User: How does this starting antibody Fv sit on its target, a carrier domain-containing protein from Streptomyces filamentosus?

Target: MTPSPRSATAAPTQEEATALVAGLLARLLELSPQDVDPGIPVSAYGIDSATSTLLAHEIEDACGIAVDLELLLGGPTVAEIAAEVTAGSRPARP

Starting design: VH: EVQLLESGGGLVQPGGSLRLSCAASGFTLSDYKMSWVRQAPGKGLELVSDIYDIGGFRATYYSDSVKDRFTISRDDSKNTLYLQMNSLRAEDTAVYYCTVEKLFTLAYWGQGTLVTVSS VL: DIQLTQSPSSLSASVGDRVTITCRASQSLDHQGLIKLHWYQQKPGKAPKLLIYRVSNLQSGVPSRFSGSGSGTDFTLTISSLQPEDFATYYCQHSASGGSTFGGGTKVEIK

This is the structural model for those sequences.
Amino acid sequence: MTPSPRSATAAPTQEEATALVAGLLARLLELSPQDVDPGIPVSAYGIDSATSTLLAHEIEDACGIAVDLELLLGGPTVAEIAAEVTAGSRPARP
Amino acid sequence: EVQLLESGGGLVQPGGSLRLSCAASGFTLSDYKMSWVRQAPGKGLELVSDIYDIGGFRATYYSDSVKDRFTISRDDSKNTLYLQMNSLRAEDTAVYYCTVEKLFTLAYWGQGTLVTVSS
Amino acid sequence: DIQLTQSPSSLSASVGDRVTITCRASQSLDHQGLIKLHWYQQKPGKAPKLLIYRVSNLQSGVPSRFSGSGSGTDFTLTISSLQPEDFATYYCQHSASGGSTFGGGTKVEIK
């Protein structure tokens, strides 16, 4: 068995990724997770480019899956971000 | 107001086991990534393991030096982080710190608990 | 695997001196708009304390004589006017999803 310095036990499902991204966004914005609607663009919550950068890094830190910062700056919904996480669109970089 | 208190360290023979505890107050540990960091006498700092659960997604991590011997866990009802250490070796001798990660930094540290593995 | 090399490993200086400690990474730490390189102070018998996060941001409660700078692979911690309470060991640390890495430390002794 090859040891790994960091790994989640398995890649998240769409439902798990949605909950993860919503939870991280809520924490960054000091909202309750229930106040995050996965169908609303993240730009509607008033996030700026700095918060988008932190969100991308929090997602990668949690699941090892890199999310393209340019995607986040385009104002996707939480559900769209979760779809990118589940697809594994970018490998995590050390 | 955040306080972390480690316990469970002590003297143990090679091959033995210990369980470290970290009682947290001033925050709910399930909201944060928590880590164990150790420091051998006169040496630098080493990440041992971390754990977090955000939105129901749980992840645990171990350094290569402790993988398959140590197990990190937490009990949210007691607001307490644990490190189960099995098959202990002399090179595991260190002060073990409990830490809380905030915005990618190890922002809060306990005072540490000493583990000595010696014949 | 990213390695962090601190220099010097130790130094001795007088109160009031300007002190510079370097941290060199084995590869660039620039990743998706952030550099997650941090500095900690550890006094004997005590736990480390965060001083500076993400290269140059001063942690709350840390005196303004501490500053950080750098990019790519080269980073510095500067103490503009060394005080007797600054006797300590200083560590750089890089946090990434693939693991957290500490530098070897720089011990600062006051003459």

Advisor: All structures and binding outcomes here come from computation, not measurement. Numbering runs sequentially along each chain.

In CDR-H2, heavy-chain I54 lies against target L20, G23 and L24, while heavy-chain F57 sits among target A8, P12, L20 and C63. Heavy-chain F104 and light-chain H31, Q32, L34 and K36 gather around the helix bearing target H57. Salt bridges join heavy-chain D50 to target R6 and heavy-chain K33 to target D61.

User: Would heavy-chain I54F bind less well than this parent?

Advisor: No, it is predicted to bind about as well. Isoleucine touches target L20, G23 and L24, whereas phenylalanine touches A19, L20 and G23. The ring seems to trade one nonpolar contact for another along the helix. The parent stays.

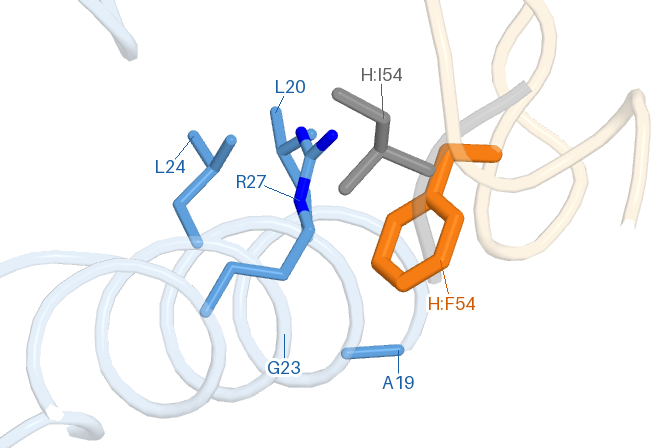
Heavy-chain I54F near target A19, L20, G23 and L24, with the old side chain gray, the new one orange and target residues blue. These views use one predicted model apiece and draw its polar contacts as dashes; the discussion ignores those that don't recur across predictions.

User: How should heavy-chain F104R + light-chain G98N rank against the parent?

Advisor: Below it in predicted binding, so both are dropped. Heavy-chain F104 covers target L54, H57 and E58, but arginine keeps only L54 and forms no salt bridge with the nearby acids. Light-chain N98 just grazes the target's N-terminal stretch, much as glycine does. Losing the aromatic ring is a plausible cause, though the changes are not separated.

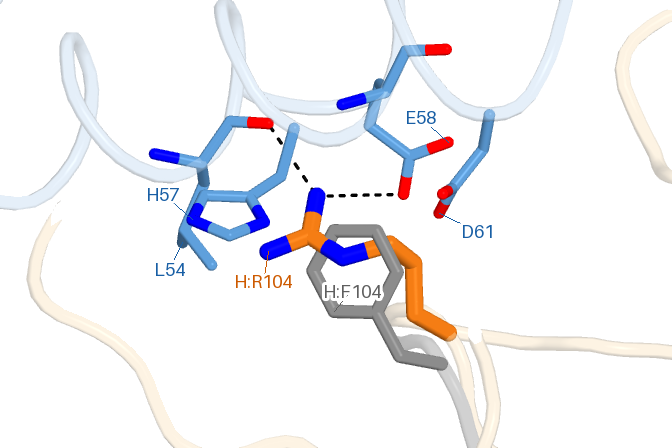
Heavy-chain F104R with target L54, H57, E58 and D61.

User: Any binding penalty from heavy-chain Y52W?

Advisor: None is predicted, and no bonus either. Tyrosine rests on target A62, and the larger tryptophan also reaches L24, R27, E58 and D61, while light-chain Q32 loses some contact with target H57. Covering more surface is apparently not enough here, and the parent stands.

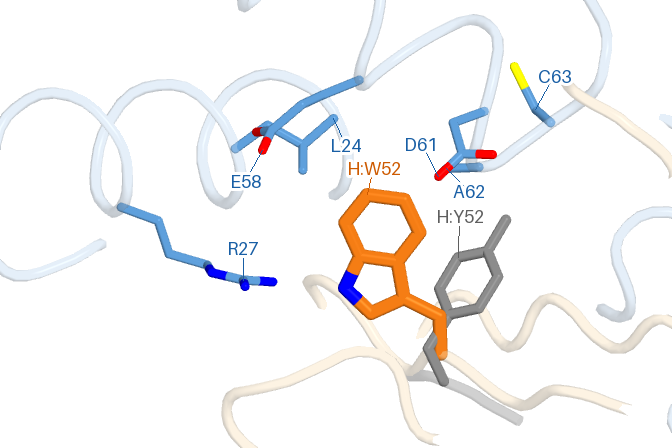
Heavy-chain Y52W among target L24, R27, E58, D61 and A62.

User: Real talk, is heavy-chain I54L + light-chain A96M bad news for binding?

Advisor: No, the prediction is neutral. Heavy-chain L54 keeps target L20 and L24 but loses G23. Light-chain A96 touches target P94, whereas methionine only brushes D61. The pose shifts, bringing heavy-chain A59 against target R6, with no evident net benefit. Neither change is kept.

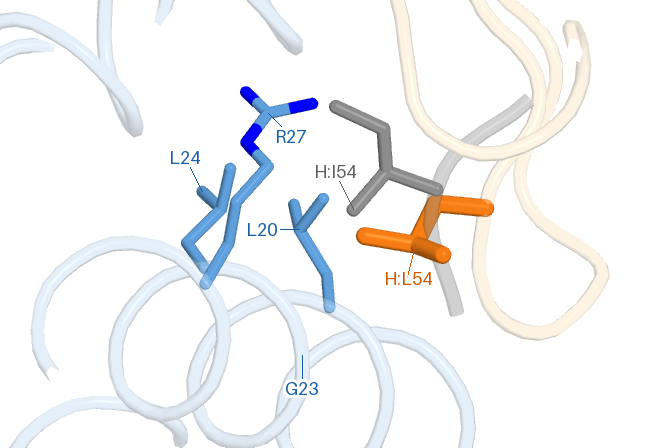
Heavy-chain I54L beside target L20, G23 and L24.

User: Would heavy-chain D53V + F57W bind less well than the parent?

Advisor: No, it is predicted to bind better, and it becomes the parent. Heavy-chain W57 keeps phenylalanine's contacts with target A8, P12, L20 and C63, adds A62, and hydrogen-bonds to the A62 backbone. Tryptophan suits such a site because it pairs a broad nonpolar face with an NH donor. Heavy-chain Y52 also gains a hydrogen bond to target E58.

Heavy-chain position 53 has no steady target contact as either residue. That makes tryptophan the more obvious explanation, but valine could help indirectly by shaping the loop.

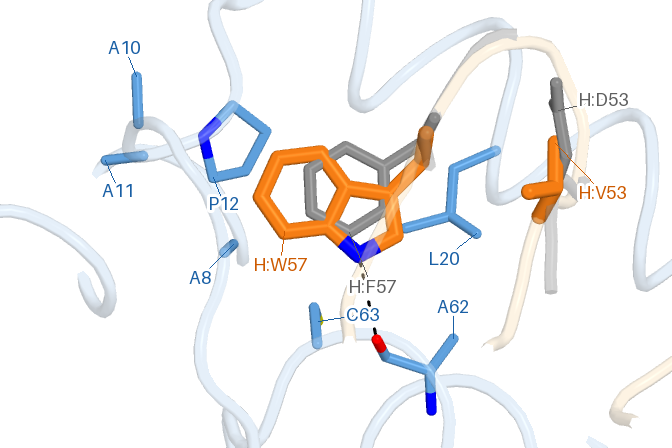
Heavy-chain D53V + F57W with target A8, P12, L20, A62 and C63.

User: Where should heavy-chain R58V rank against this parent?

Advisor: Level with it in predicted binding. Arginine only skims target A8, and valine makes no lasting contact, so there is probably little to lose. The parent is unchanged.

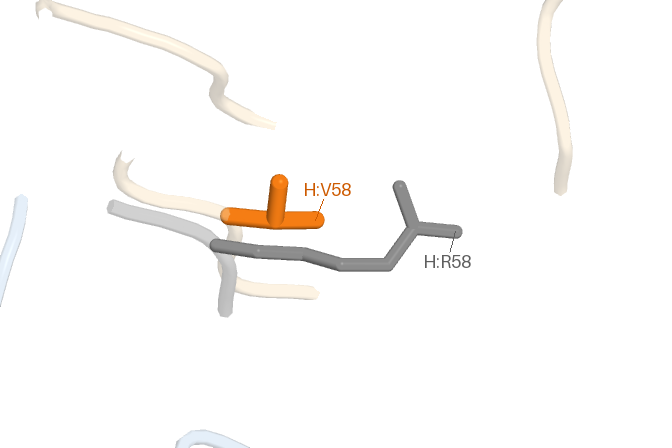
Heavy-chain R58V, with no target residue near enough to be drawn.

User: Is there a binding cost to heavy-chain G55A + light-chain H31Y?

Advisor: Neither a cost nor a gain is predicted. Heavy-chain A55 turns a faint touch on target A19 into a firmer one. Light-chain Y31 preserves histidine's hydrogen bonds to target H57 and E60 and adds contact with R93. One polar ring appears to do the other's job, and the pair is not adopted.

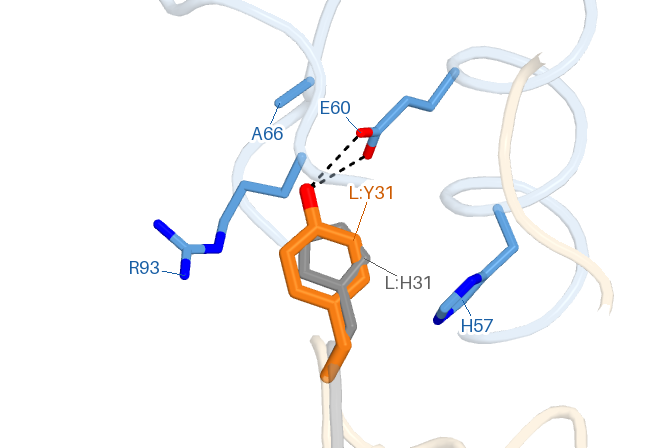
Light-chain H31Y with target H57, E60 and R93.

User: Frankly, is light-chain L34I bad news?

Advisor: Yes, predicted binding suffers, so leucine stays. Isoleucine retains target T53 and H57 and even adds L54. However, light-chain Q32 loses its hydrogen bonds to the backbone of target V67 and L69, and heavy-chain W57 loses contact with A62. Isoleucine branches closer to the backbone, which may nudge CDR-L1 out of its best position.

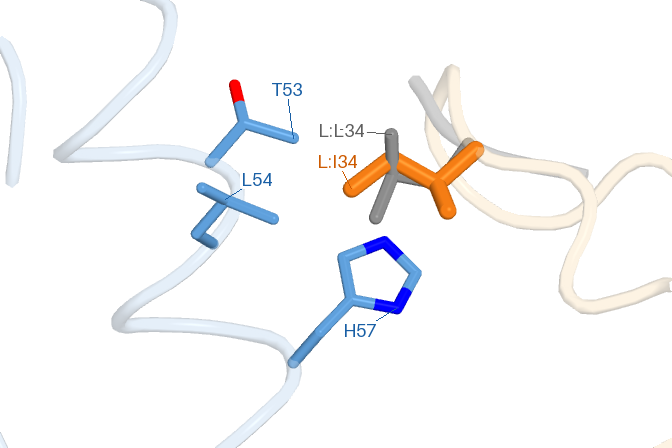
Light-chain L34I against target T53, L54 and H57.

User: Would heavy-chain Y32D + Y52F bind less well than the parent?

Advisor: No, about as well by prediction, and the parent stays. Heavy-chain position 32 only grazes target R27 either way. In this parent, heavy-chain Y52 hydrogen-bonds to target R27 and E58 and touches D61 and A62. Phenylalanine, lacking the hydroxyl, keeps just A62. Those bonds may be worth little, or a new contact between heavy-chain I54 and target R27 may compensate.

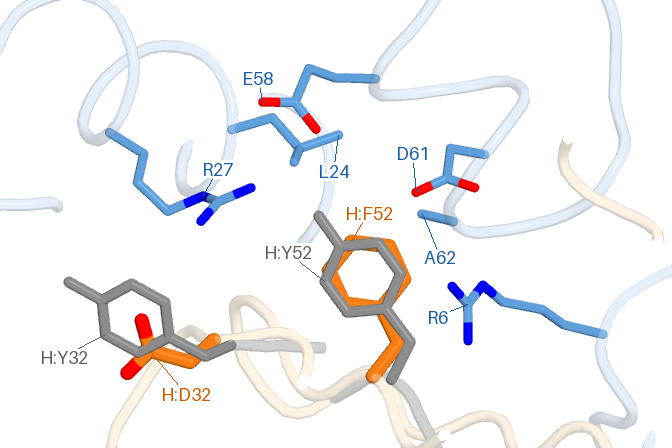
Heavy-chain Y32D + Y52F with target R27, E58, D61 and A62.

User: How should light-chain G33L + S97D rank?

Advisor: Far below the parent in predicted binding, and both are discarded. In the parent, light-chain G33 lies at the edge of target T53, while light-chain S97 touches P5 and E60 and makes a backbone hydrogen bond to R6. The variant has no reliable modelled placement, so its contacts cannot explain the result. Aspartate might repel target E60, or leucine might distort a loop that needs glycine.

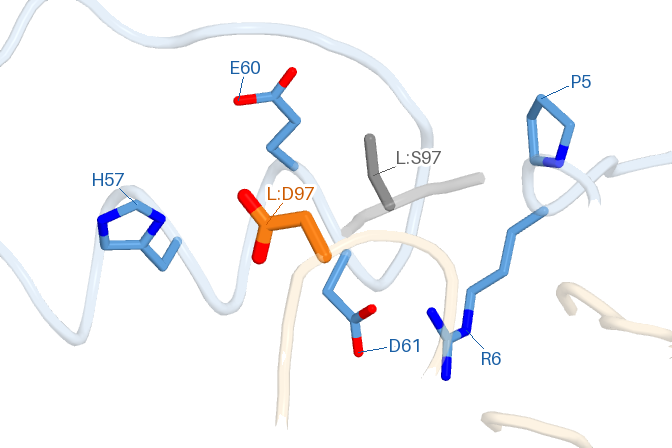
Light-chain S97D with target P5, R6, E60 and D61.

User: Any penalty from heavy-chain E101K?

Advisor: No predicted penalty, but no bonus. Glutamate sits close to the like-charged target D61, and lysine turns that into a salt bridge. Hydrogen bonds appear elsewhere, while the one from heavy-chain Y52 to target E58 goes. The cost of stripping water from the charges may offset their attraction, though the contacts don't settle it. Glutamate stays.

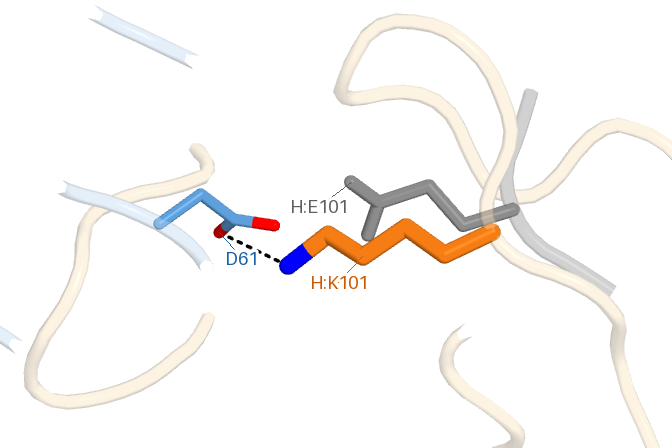
Heavy-chain E101K next to target D61.

User: Straight answer, is heavy-chain L103R + light-chain G98Q bad for binding?

Advisor: Yes, predicted binding drops, and neither is kept. Both positions are marginal before and after, heavy-chain 103 near target L28 and light-chain 98 near target P5. The clearer losses are in CDR-L1: light-chain Q32 trades its bonds to target V67 and L69 for one to E60, and light-chain K36 no longer rests against target H57. That echoes light-chain L34I, though either change could be responsible.

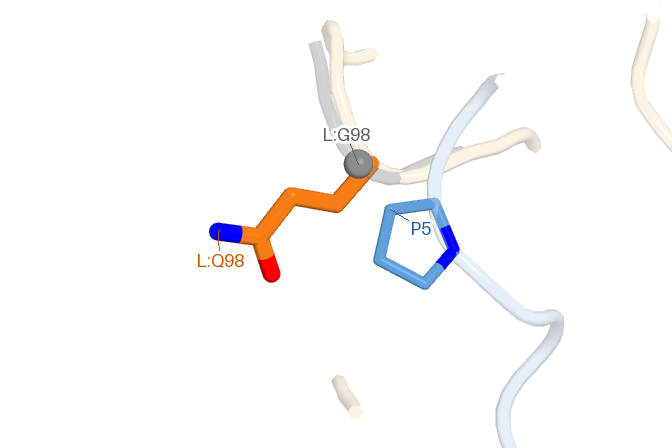
Light-chain G98Q beside target P5.

User: Would heavy-chain D31Y + G55L bind less well than the parent?

Advisor: No, it is expected to bind about equally. Heavy-chain Y31 keeps the backbone hydrogen bond to target R27 and adds contact with G23 and P33. Heavy-chain L55 reaches target E15, E16 and A19, where glycine has only a faint presence. But heavy-chain I54 leaves target G23 and L24, so the bulk seems to relocate contact more than improve it. The parent remains.

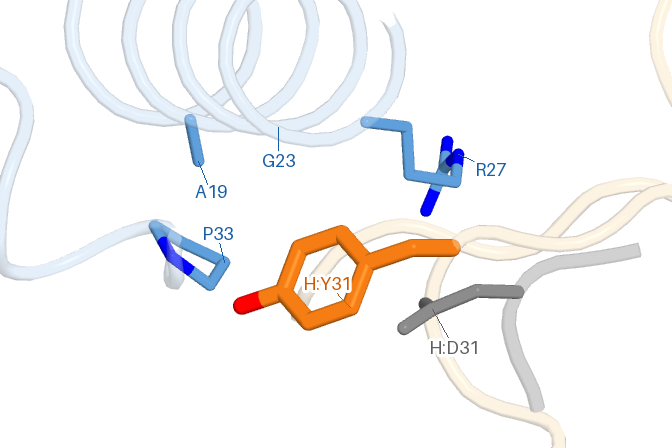
Heavy-chain D31Y with target G23, R27 and P33.

User: Where does heavy-chain Y52D rank?

Advisor: Above the parent in predicted binding, so it is carried forward. Aspartate gives up tyrosine's contacts with target E58, D61 and A62, and replaces the hydrogen bond to R27 with a salt bridge. Target D61 switches its salt bridge from heavy-chain K33 to light-chain K36 and also meets heavy-chain F104. There are losses, including the bond from light-chain Q32 to target L69.

Since neither tryptophan nor the phenylalanine variant improves on tyrosine, this position seems to reward a short acid facing target R27 more than any of those rings.

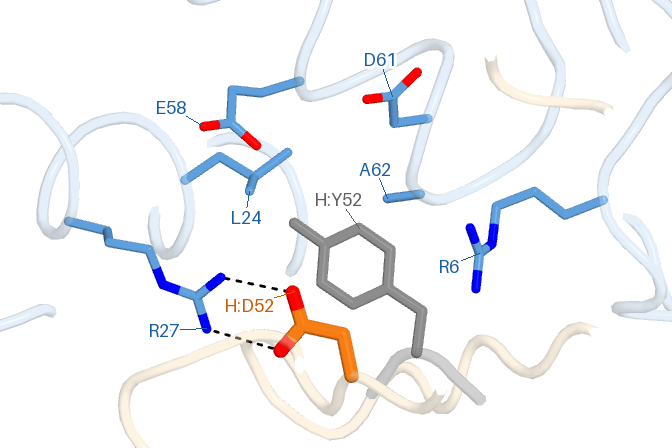
Heavy-chain Y52D with target R27, E58, D61 and A62.

User: Any binding penalty from heavy-chain R58V + light-chain G98E?

Advisor: None; the prediction is a bonus, and this becomes the parent. Heavy-chain position 58 has no steady contact before or after. Light-chain E98 settles against target P5, which glycine only grazes. Heavy-chain W57 regains contact with target A62, and light-chain Q32 recovers its bond to L69.

Heavy-chain R58V alone is neutral in an earlier parent, which points toward glutamate without proving it. Its charge might suit the neighbourhood of target R6, though no salt bridge appears. Asparagine and glutamine here occur only in weaker-ranked pairs, so their own effects are unknown.

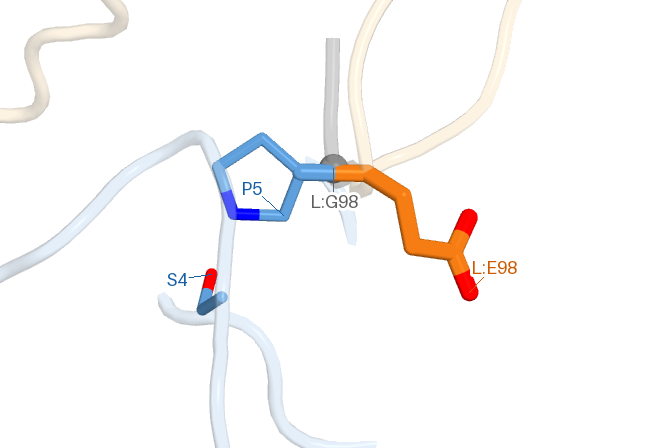
Light-chain G98E near target S4 and P5.

User: Which design is best overall?

Advisor: That last variant, carrying heavy-chain Y52D + D53V + F57W + R58V and light-chain G98E. It is predicted to bind far better than the start, with a confidently modelled interface.

Final design: VH: EVQLLESGGGLVQPGGSLRLSCAASGFTLSDYKMSWVRQAPGKGLELVSDIDVIGGWVATYYSDSVKDRFTISRDDSKNTLYLQMNSLRAEDTAVYYCTVEKLFTLAYWGQGTLVTVSS VL: DIQLTQSPSSLSASVGDRVTITCRASQSLDHQGLIKLHWYQQKPGKAPKLLIYRVSNLQSGVPSRFSGSGSGTDFTLTISSLQPEDFATYYCQHSASEGSTFGGGTKVEIK

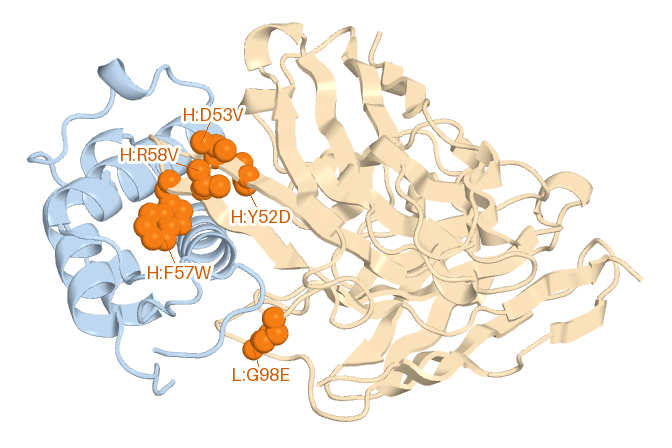
The whole final complex, with the target pale blue, the binder pale orange and side chains that differ from the start as orange spheres.

User: So what does this target want from a binder?

Advisor: The predictions favor short acids facing its arginines: heavy-chain D52 at target R27, alongside the existing heavy-chain D50 at R6. They favor tryptophan, introduced together with heavy-chain V53, at heavy-chain 57, where it lies among target P12, L20 and C63 and bonds to the A62 backbone. Heavy-chain 54 accepts several nonpolar side chains against target L20.

Around target H57, they favor keeping heavy-chain F104, a polar ring at light-chain 31, and light-chain Q32, L34 and K36, with Q32 reaching the backbone of target V67 and L69. Light-chain E98 against target P5 is favored in combination with heavy-chain V58.

They disfavor light-chain L34I, the pairs placing arginine at heavy-chain 103 or 104, and especially light-chain G33L + S97D. Extra bulk or an added salt bridge brings no automatic predicted gain, so judge each change by what happens across the whole interface.